# Swapping residues in an antibody against an Aquificaceae protein

An arginine on one of the target's strands stands out in this site, held by both a salt bridge and nonpolar side chains from the starting antibody. The target is a pterin-binding domain-containing protein from Aquificaceae, possibly just one domain of it. All structures and binding changes here come from a computer model, not from measurement.

Target sequence: MIEEKDLKEGKEFLILGYESENNPVVQKLKSMGLKEGKRVRILMKNGRVYLLKVDNTRIVIDKNLFQLLKKEVH

Starting antibody Fv: VH: EVQLQQSGAELVRAGSSVKMSCKASGYSFTNDIMNWVKQRPGQGLEWIGYILVNYGIAKYNEKFKGKTTLTVDKSSSTAYMQLRSLTSEDSAVYFCARDDLTRLGFAMEYWGQGTTLTVSS VL: DISMTQGTSSLSARLGDRVTISCRASQDIDKSVNWYQQKPDGTVSLLIYYASNLHSGVPSRFSGSGSGTDYSLTISTLEQEDIATYFCQQHFREPLTFGGGTKLEIK

Backbone model:
Amino acid sequence: MIEEKDLKEGKEFLILGYESENNPVVQKLKSMGLKEGKRVRILMKNGRVYLLKVDNTRIVIDKNLFQLLKKEVH
Amino acid sequence: EVQLQQSGAELVRAGSSVKMSCKASGYSFTNDIMNWVKQRPGQGLEWIGYILVNYGIAKYNEKFKGKTTLTVDKSSSTAYMQLRSLTSEDSAVYFCARDDLTRLGFAMEYWGQGTTLTVSS
Amino acid sequence: DISMTQGTSSLSARLGDRVTISCRASQDIDKSVNWYQQKPDGTVSLLIYYASNLHSGVPSRFSGSGSGTDYSLTISTLEQEDIATYFCQQHFREPLTFGGGTKLEIK
């Protein structure tokens, strides 16, 4: 299980999917651009909040939402 | 219309600190990244860092990380930059520049007029 | 860090000329480049974002192009108010970095 502290600012990952596809929160995250196959860079975090770059956009999500992403680390 | 009004020119002694301001108006001060940029005469532009306004979380260019502190006061829609241990190398014009998280994607869309800092011996 | 090189620091042209200003990145930046104009009074404005998109209110004589490491800003018909210094800036990776600037003057 990947700990939140192992994904530091500047790290990138590929979205492999979500823990549950039926969760309404997952559909919201996808509509914001956090879809399977997207490469994401962590720009900033402070233990509760993540600023993420995906494509040419930025998204702010909390730690709980970040943990719903299945990730492949580079 | 978005406007960024920066504080006036500063003349300060070497070794001291200075705090300059950037007041935003014409929009909601919530989805912003406020950048700070340094321009020395005869030199180009250097990115100092930015602050995620809604959360008060700053990130710095490593070059400026011991020199600079970025803060915000959301109630007055004002961003601040403090420079410490001033030397002649800190004499420059300093800009604030707004980047809207929800719009153009990583563009410093609106710039303040700049604050001139002169550091004297 | 990604360096941005504007090979020409100063450029002279006549009113009505087509002017092209170049910018080269030290690595592929996937069109993650903006162009800014600084007028003689010090005022800075965004012209072009994401390599080729014209910012609102910018005259259509300005355009941007490029990919990979090589990018350019073009003014199709130079006007008096275009006297300024032009900077490219990459946003592919932090720290954000600017080109050295190209000062455009009228002959």

Numbering runs sequentially along each chain. Residues marked VH or VL belong to the antibody, and all others, including that arginine, Arg58, belong to the target. Each mutant is built on the running best and compared with it.

## 1. VH Thr102Tyr

VH Thr102, in CDR-H3, has no steady contact with the target. Does VH Thr102Tyr reduce predicted binding?

No, it increases it, and this mutant becomes the running best. The tyrosine brushes Arg58 and Val60, while VH Lys59 gains packing against Leu43. A longer side chain may help by reaching the strand, though such light contacts explain little.

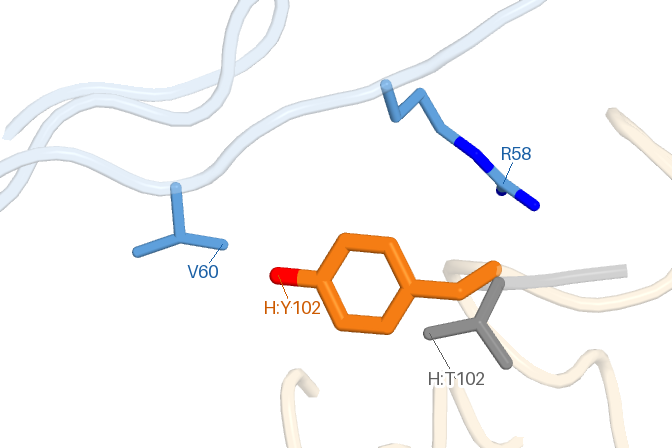
VH Thr102Tyr beside Arg58 and Val60, with the old side chain gray, the new one orange and target residues blue. In every panel, a dashed line is a polar contact in that particular model; the description keeps to bonds found in a majority of the models.

## 2. VL Arg93Val

VL Arg93, in CDR-L3, forms a salt bridge with Glu12 but also lies against the like-charged Arg41. Is VL Arg93Val favourable or unfavourable for binding?

Neither; it looks neutral in the model, so the running best stands. Valine only grazes Arg41. Losing an attraction and a repulsion together probably evens out.

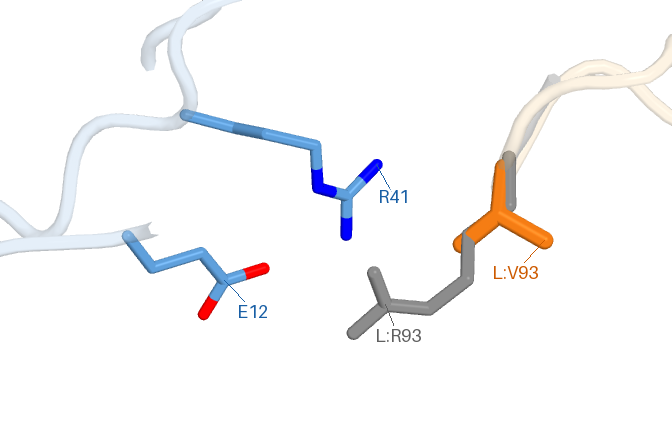
VL Arg93Val with Glu12 and Arg41.

## 3. VH Ser28Asn and VH Phe106Ala

VH Ser28, in CDR-H1, has no steady contact, while VH Phe106, in CDR-H3, rests on Lys53, Asn56, Thr57 and Arg58. Is a mutant with VH Ser28Asn and VH Phe106Ala expected to keep, gain or lose binding?

It is likely to lose a great deal, and is dropped. The asparagine makes no steady contact either, and alanine reaches only Arg58, whose other contacts with the loop rearrange. The lost packing is the likelier cause, although the swaps are not tested separately.

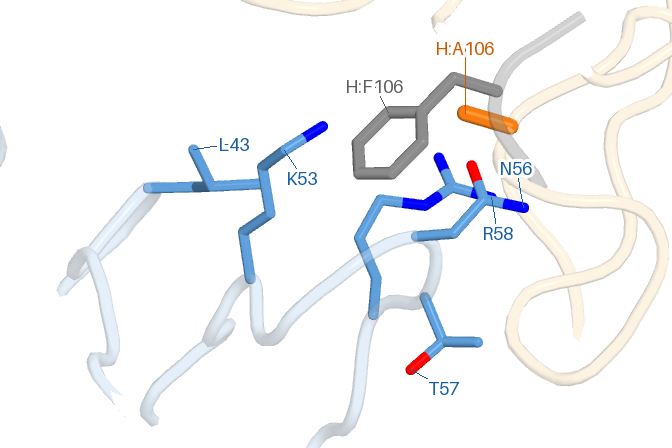
VH Phe106Ala with Lys53, Asn56, Thr57 and Arg58.

## 4. VH Phe106Ile and VL Ser32Glu

VH Phe106 covers Lys53 and Asn56 through Arg58, and VL Ser32, in CDR-L1, has no steady partner. Might VH Phe106Ile with VL Ser32Glu be expected to bind more poorly?

No; it should bind better, and both swaps enter the running best. Isoleucine keeps the packing on Lys53, Asn56 and Arg58, and glutamate forms a salt bridge with Lys53. VL His91 gains a hydrogen bond to Asn56, while VL Phe92 loses its backbone bond to Lys53. Adding a charge pair while preserving nonpolar cover plausibly helps, but neither swap can claim the gain alone.

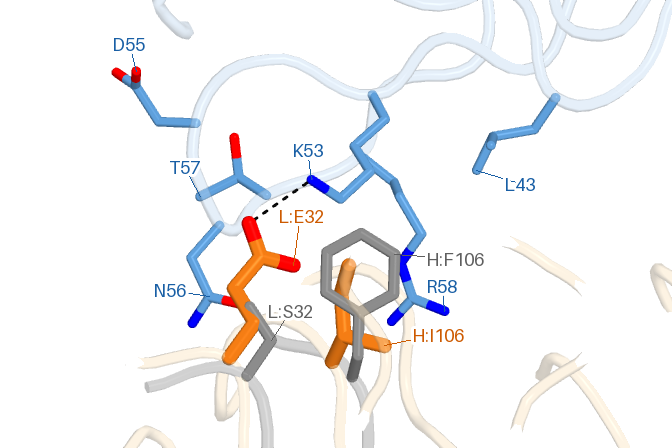
VH Phe106Ile and VL Ser32Glu around Lys53, Asn56 and Arg58.

## 5. VH Lys59Asn, VL Phe92Leu and VL Glu94Tyr

VH Lys59, in CDR-H2, packs against Leu43 and hydrogen-bonds to its backbone. In CDR-L3, the VL Phe92 backbone bonds to Arg41, and VL Glu94 grazes Leu43. Do VH Lys59Asn, VL Phe92Leu and VL Glu94Tyr reduce predicted binding?

Yes, sharply, and the mutant is discarded. The model cannot place it reliably, so its contacts are unknown. Asparagine may be too short to replace lysine's bond, but any of the swaps could be responsible.

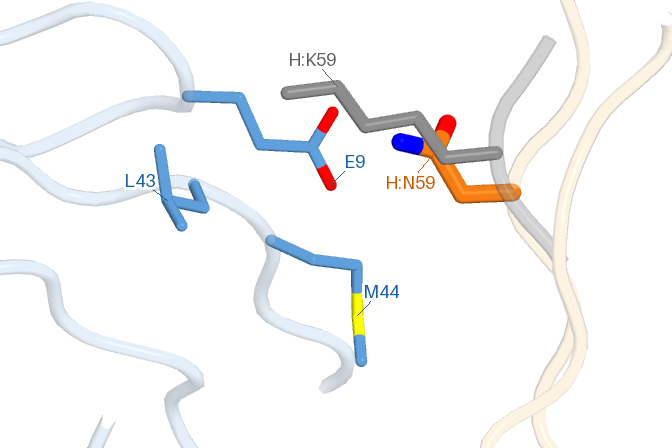
VH Lys59Asn near Glu9, Leu43 and Met44.

## 6. VH Ile106Val and VL Tyr50Ser

VH Ile106 lies against Lys53, Asn56 and Arg58, and VL Tyr50, in CDR-L2, against Asn56. Are VH Ile106Val and VL Tyr50Ser favourable or unfavourable together?

Unfavourable, by prediction, so neither is kept. Valine packs only on Arg58, and serine trades the ring's packing for a hydrogen bond to Asn56. The backbones of VL His91 and VL Phe92 gain bonds to Lys53, but these apparently cannot make up for two smaller side chains.

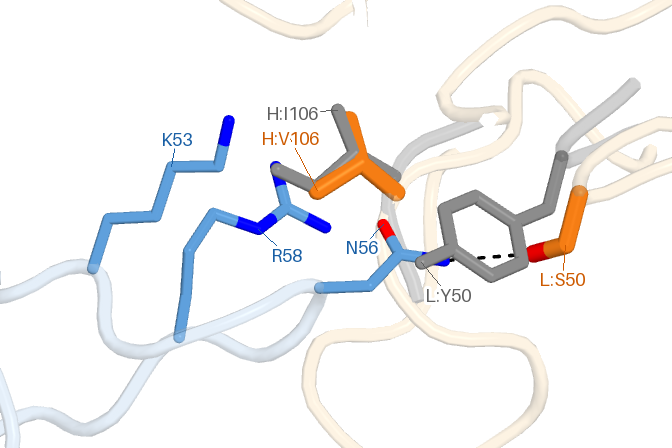
VH Ile106Val and VL Tyr50Ser with Lys53, Asn56 and Arg58.

## 7. VH Ile57Tyr, VL Glu32Trp and VL His91Leu

VH Ile57, in CDR-H2, sits on Met44, Asn46 and Val49. VL Glu32 pairs with Lys53, and VL His91 hydrogen-bonds to Asn56. Should VH Ile57Tyr, VL Glu32Trp and VL His91Leu keep, gain or lose binding?

A large loss is predicted, with no trustworthy pose, and the running best stands. The new VL side chains cannot reproduce those polar bonds, and the added rings may crowd the interface, though the causes cannot be separated.

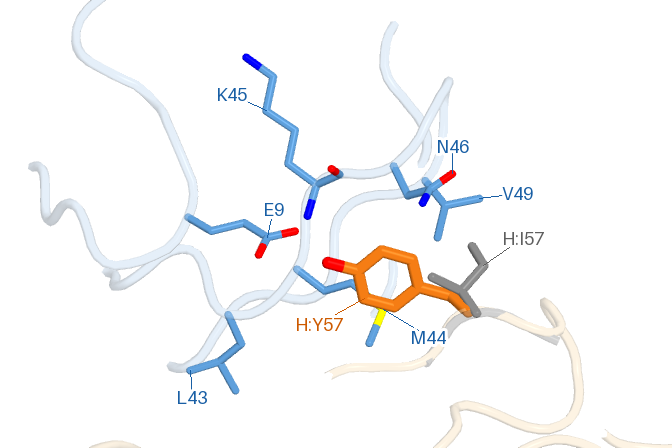
VH Ile57Tyr, overlaid on the earlier design's pose, near Met44, Asn46 and Val49.

## 8. VH Tyr50Lys, VH Leu104Met and VH Ile106Tyr

VH Tyr50, in CDR-H2, rests on Met44. In CDR-H3, VH Leu104 skims Asn56, and VH Ile106 covers Lys53, Asn56 and Arg58. Might VH Tyr50Lys, VH Leu104Met and VH Ile106Tyr be expected to weaken binding?

Yes, much poorer binding is expected, and all are dropped. No dependable pose emerges. A charge beside the nonpolar Met44 is one suspect, and fitting a tyrosine hydroxyl at VH 106 is another.

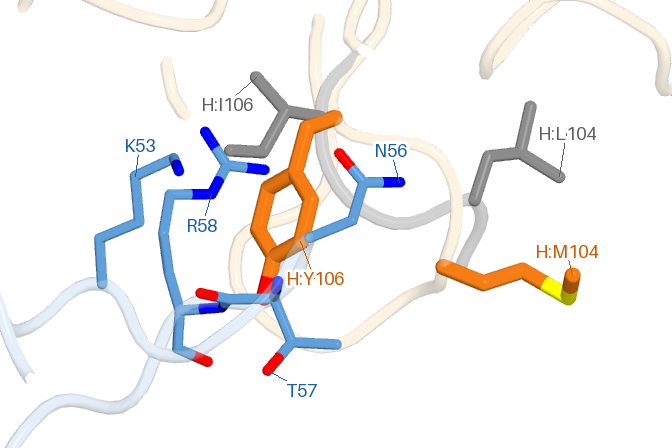
VH Ile106Tyr and VH Leu104Met, overlaid on the earlier design's pose, with Lys53, Asn56, Thr57 and Arg58.

## 9. VH Ile33Leu and VH Tyr102Ala

VH Ile33, in CDR-H1, packs against Arg58, while VH Tyr102 lightly touches Met32, Arg58 and Val60. Do VH Ile33Leu and VH Tyr102Ala reduce predicted binding?

No, it holds, and the running best is unchanged. Leucine reaches Leu51 as well as Arg58, while alanine has no steady contact. Since tyrosine outperforms threonine at VH 102, its loss may be offset here by the extra packing.

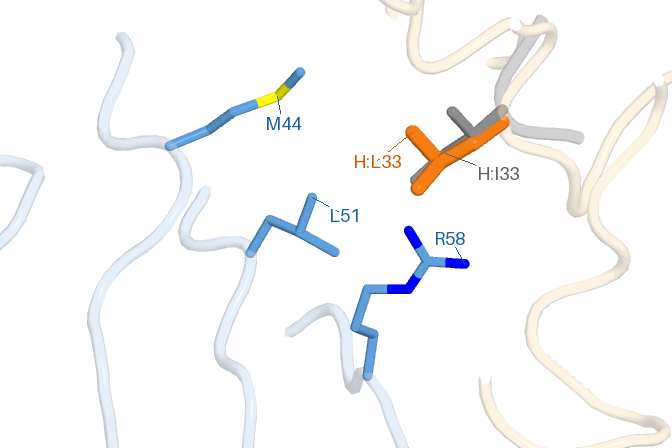
VH Ile33Leu with Met44, Leu51 and Arg58.

## 10. VH Asp100Tyr, VH Ile106Val and VL Glu32Ile

VH Asp100, in CDR-H3, grazes Arg58. VH Ile106 covers Lys53, Asn56 and Arg58, and VL Glu32 pairs with Lys53. Is combining VH Asp100Tyr, VH Ile106Val and VL Glu32Ile favourable or unfavourable?

Strongly unfavourable in the model, so it is set aside. Tyrosine finds no steady partner, valine lies along Asn56 through Arg58 with a backbone bond to Asn56, and the new isoleucine rests on Asn56. Lys53 thus loses both its salt bridge and its packing with VH 106. Removing two negative charges near basic target residues probably contributes.

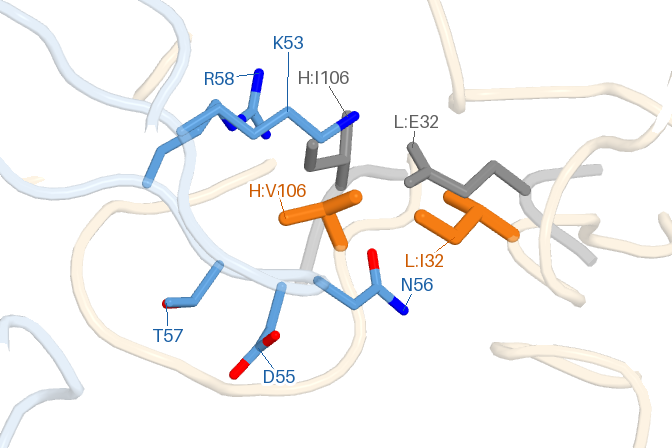
VH Ile106Val and VL Glu32Ile around Lys53, Asn56, Thr57 and Arg58.

## 11. VH Tyr55Lys and VL Tyr50Ala

VH Tyr55, in CDR-H2, lies across Val49 and Val60, and VL Tyr50 rests on Asn56. Is a mutant with VH Tyr55Lys and VL Tyr50Ala expected to keep, gain or lose binding?

It is likely to lose heavily, and is not carried forward. Lysine reaches Val49 but not Val60, alanine hardly meets Asn56, and VH Ile106 also loses its packing on Asn56. Broad rings seem to cover these surfaces better, though their separate contributions are unknown.

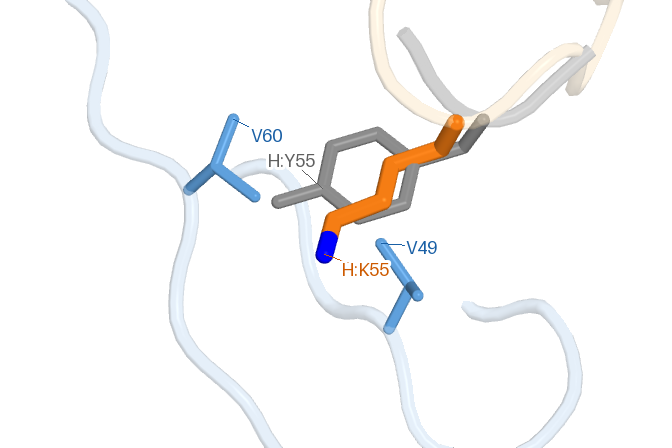
VH Tyr55Lys with Val49 and Val60.

## 12. VL Arg93Tyr

VL Arg93 still pairs with Glu12 and presses against Arg41. Might VL Arg93Tyr be expected to bind more poorly?

No; predicted binding is similar, and the arginine stays. Tyrosine keeps the packing on Arg41 but gives up both charge interactions. Together with the valine result, this suggests a tolerant position.

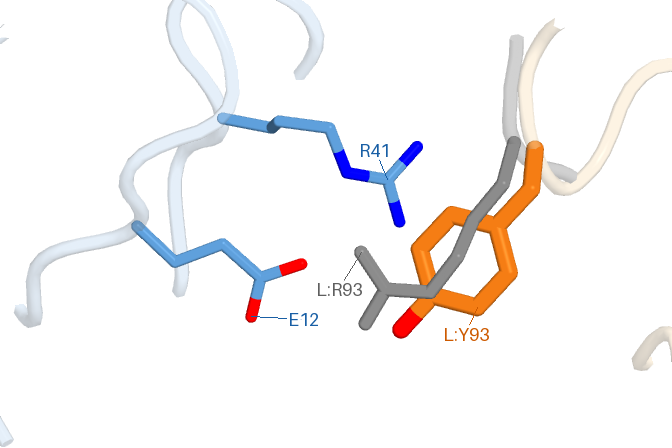
VL Arg93Tyr with Glu12 and Arg41.

## 13. VH Leu52Phe, VH Ile57Lys and VH Asp99Glu

In CDR-H2, VH Leu52 touches Met44 and Val60, and VH Ile57 touches Met44, Asn46 and Val49. VH Asp99, in CDR-H3, forms a salt bridge with Arg58. Do VH Leu52Phe, VH Ile57Lys and VH Asp99Glu reduce predicted binding?

Yes, greatly; the mutant cannot be placed with confidence and is dropped. Extra bulk and charge may disrupt the nonpolar patch, or the longer acid may misalign the salt bridge.

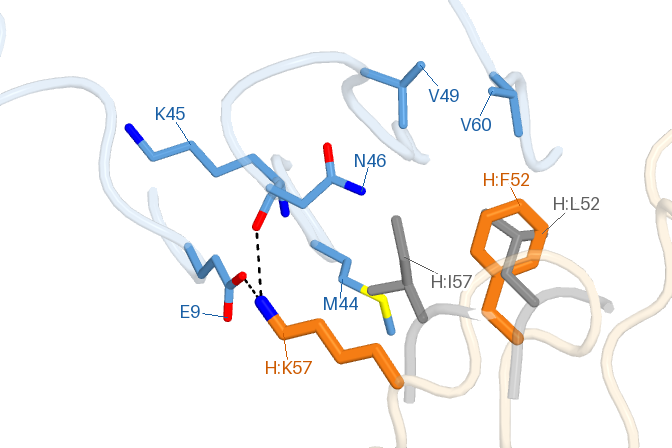
VH Ile57Lys and VH Leu52Phe near Met44, Asn46, Val49 and Val60.

## 14. VH Arg103Ile

VH Arg103, in CDR-H3, has no steady contact with the target. Is VH Arg103Ile favourable or unfavourable?

Unfavourable, by prediction, so the running best stands. Isoleucine makes no steady contact either, which leaves the loss unexplained by the interface.

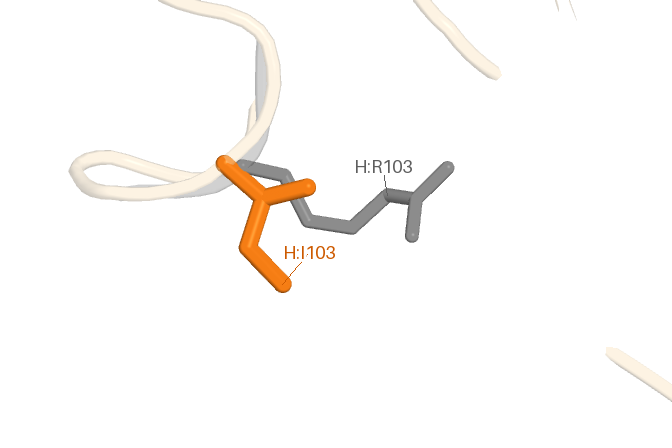
VH Arg103Ile, with no target residue close enough to draw.

## 15. VH Arg103Ile, VH Leu104Lys and VL Phe92Asp

VH Arg103 has no steady partner, VH Leu104 skims Asn56, and the VL Phe92 backbone bonds to Arg41. Should VH Arg103Ile, VH Leu104Lys and VL Phe92Asp together keep, gain or lose binding?

A gain is predicted, and all three enter the running best. Aspartate forms a salt bridge with Arg41, and its backbone bonds to Arg41 and Lys53. Isoleucine and lysine brush Asn56 and Thr57, the lysine also Asp55, while VH Tyr102 gains a backbone-to-backbone bond with Arg58. Better charge matching is a plausible reason, but no single swap can be credited. The isoleucine, predicted to hurt alone, may be helped or merely outweighed by its partners.

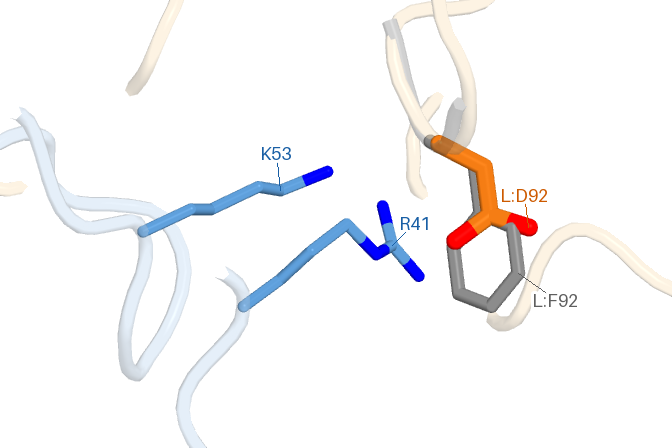
VL Phe92Asp with Arg41 and Lys53.

## The resulting design

Mutant 15 is the overall best, predicted to bind far better than the start, with a confidently modelled interface. It carries VH Thr102Tyr, VH Arg103Ile, VH Leu104Lys, VH Phe106Ile, VL Ser32Glu and VL Phe92Asp.

Final sequence: VH: EVQLQQSGAELVRAGSSVKMSCKASGYSFTNDIMNWVKQRPGQGLEWIGYILVNYGIAKYNEKFKGKTTLTVDKSSSTAYMQLRSLTSEDSAVYFCARDDLYIKGIAMEYWGQGTTLTVSS VL: DISMTQGTSSLSARLGDRVTISCRASQDIDKEVNWYQQKPDGTVSLLIYYASNLHSGVPSRFSGSGSGTDYSLTISTLEQEDIATYFCQQHDREPLTFGGGTKLEIK

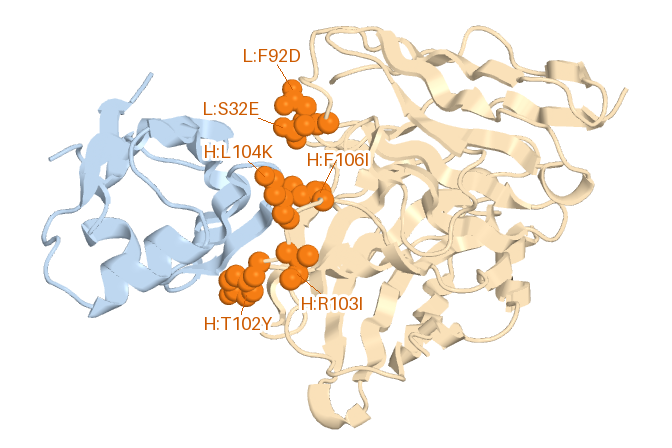
The final complex, with the target pale blue, the antibody pale orange and side chains that differ from the start as orange spheres.

## What this target wants from a binder

The predictions favour acidic partners for the target's basic residues: VH Asp99 for Arg58, VL Glu32 for Lys53 and VL Asp92 for Arg41. They also favour a substantial nonpolar side chain at VH 106, as with isoleucine, covering Lys53 and Asn56 through Arg58. VL Tyr50 and VL His91 help hold Asn56.

The patch of Met44, Val49, Leu51 and Val60 appears to suit aromatic and aliphatic cover from VH Tyr50, VH Leu52, VH Tyr55 and VH Ile57, with VH Lys59 bonding to the Leu43 backbone alongside. Tyrosine is favoured over threonine at VH 102, whereas VL 93 accepts arginine, valine or tyrosine about equally.

The predictions discourage shrinking VH 106 to valine or alanine, shrinking VL Tyr50, removing VL Glu32 and placing lysine on the nonpolar patch. These warnings come from combined swaps, so they are firmer as a pattern than for any single residue.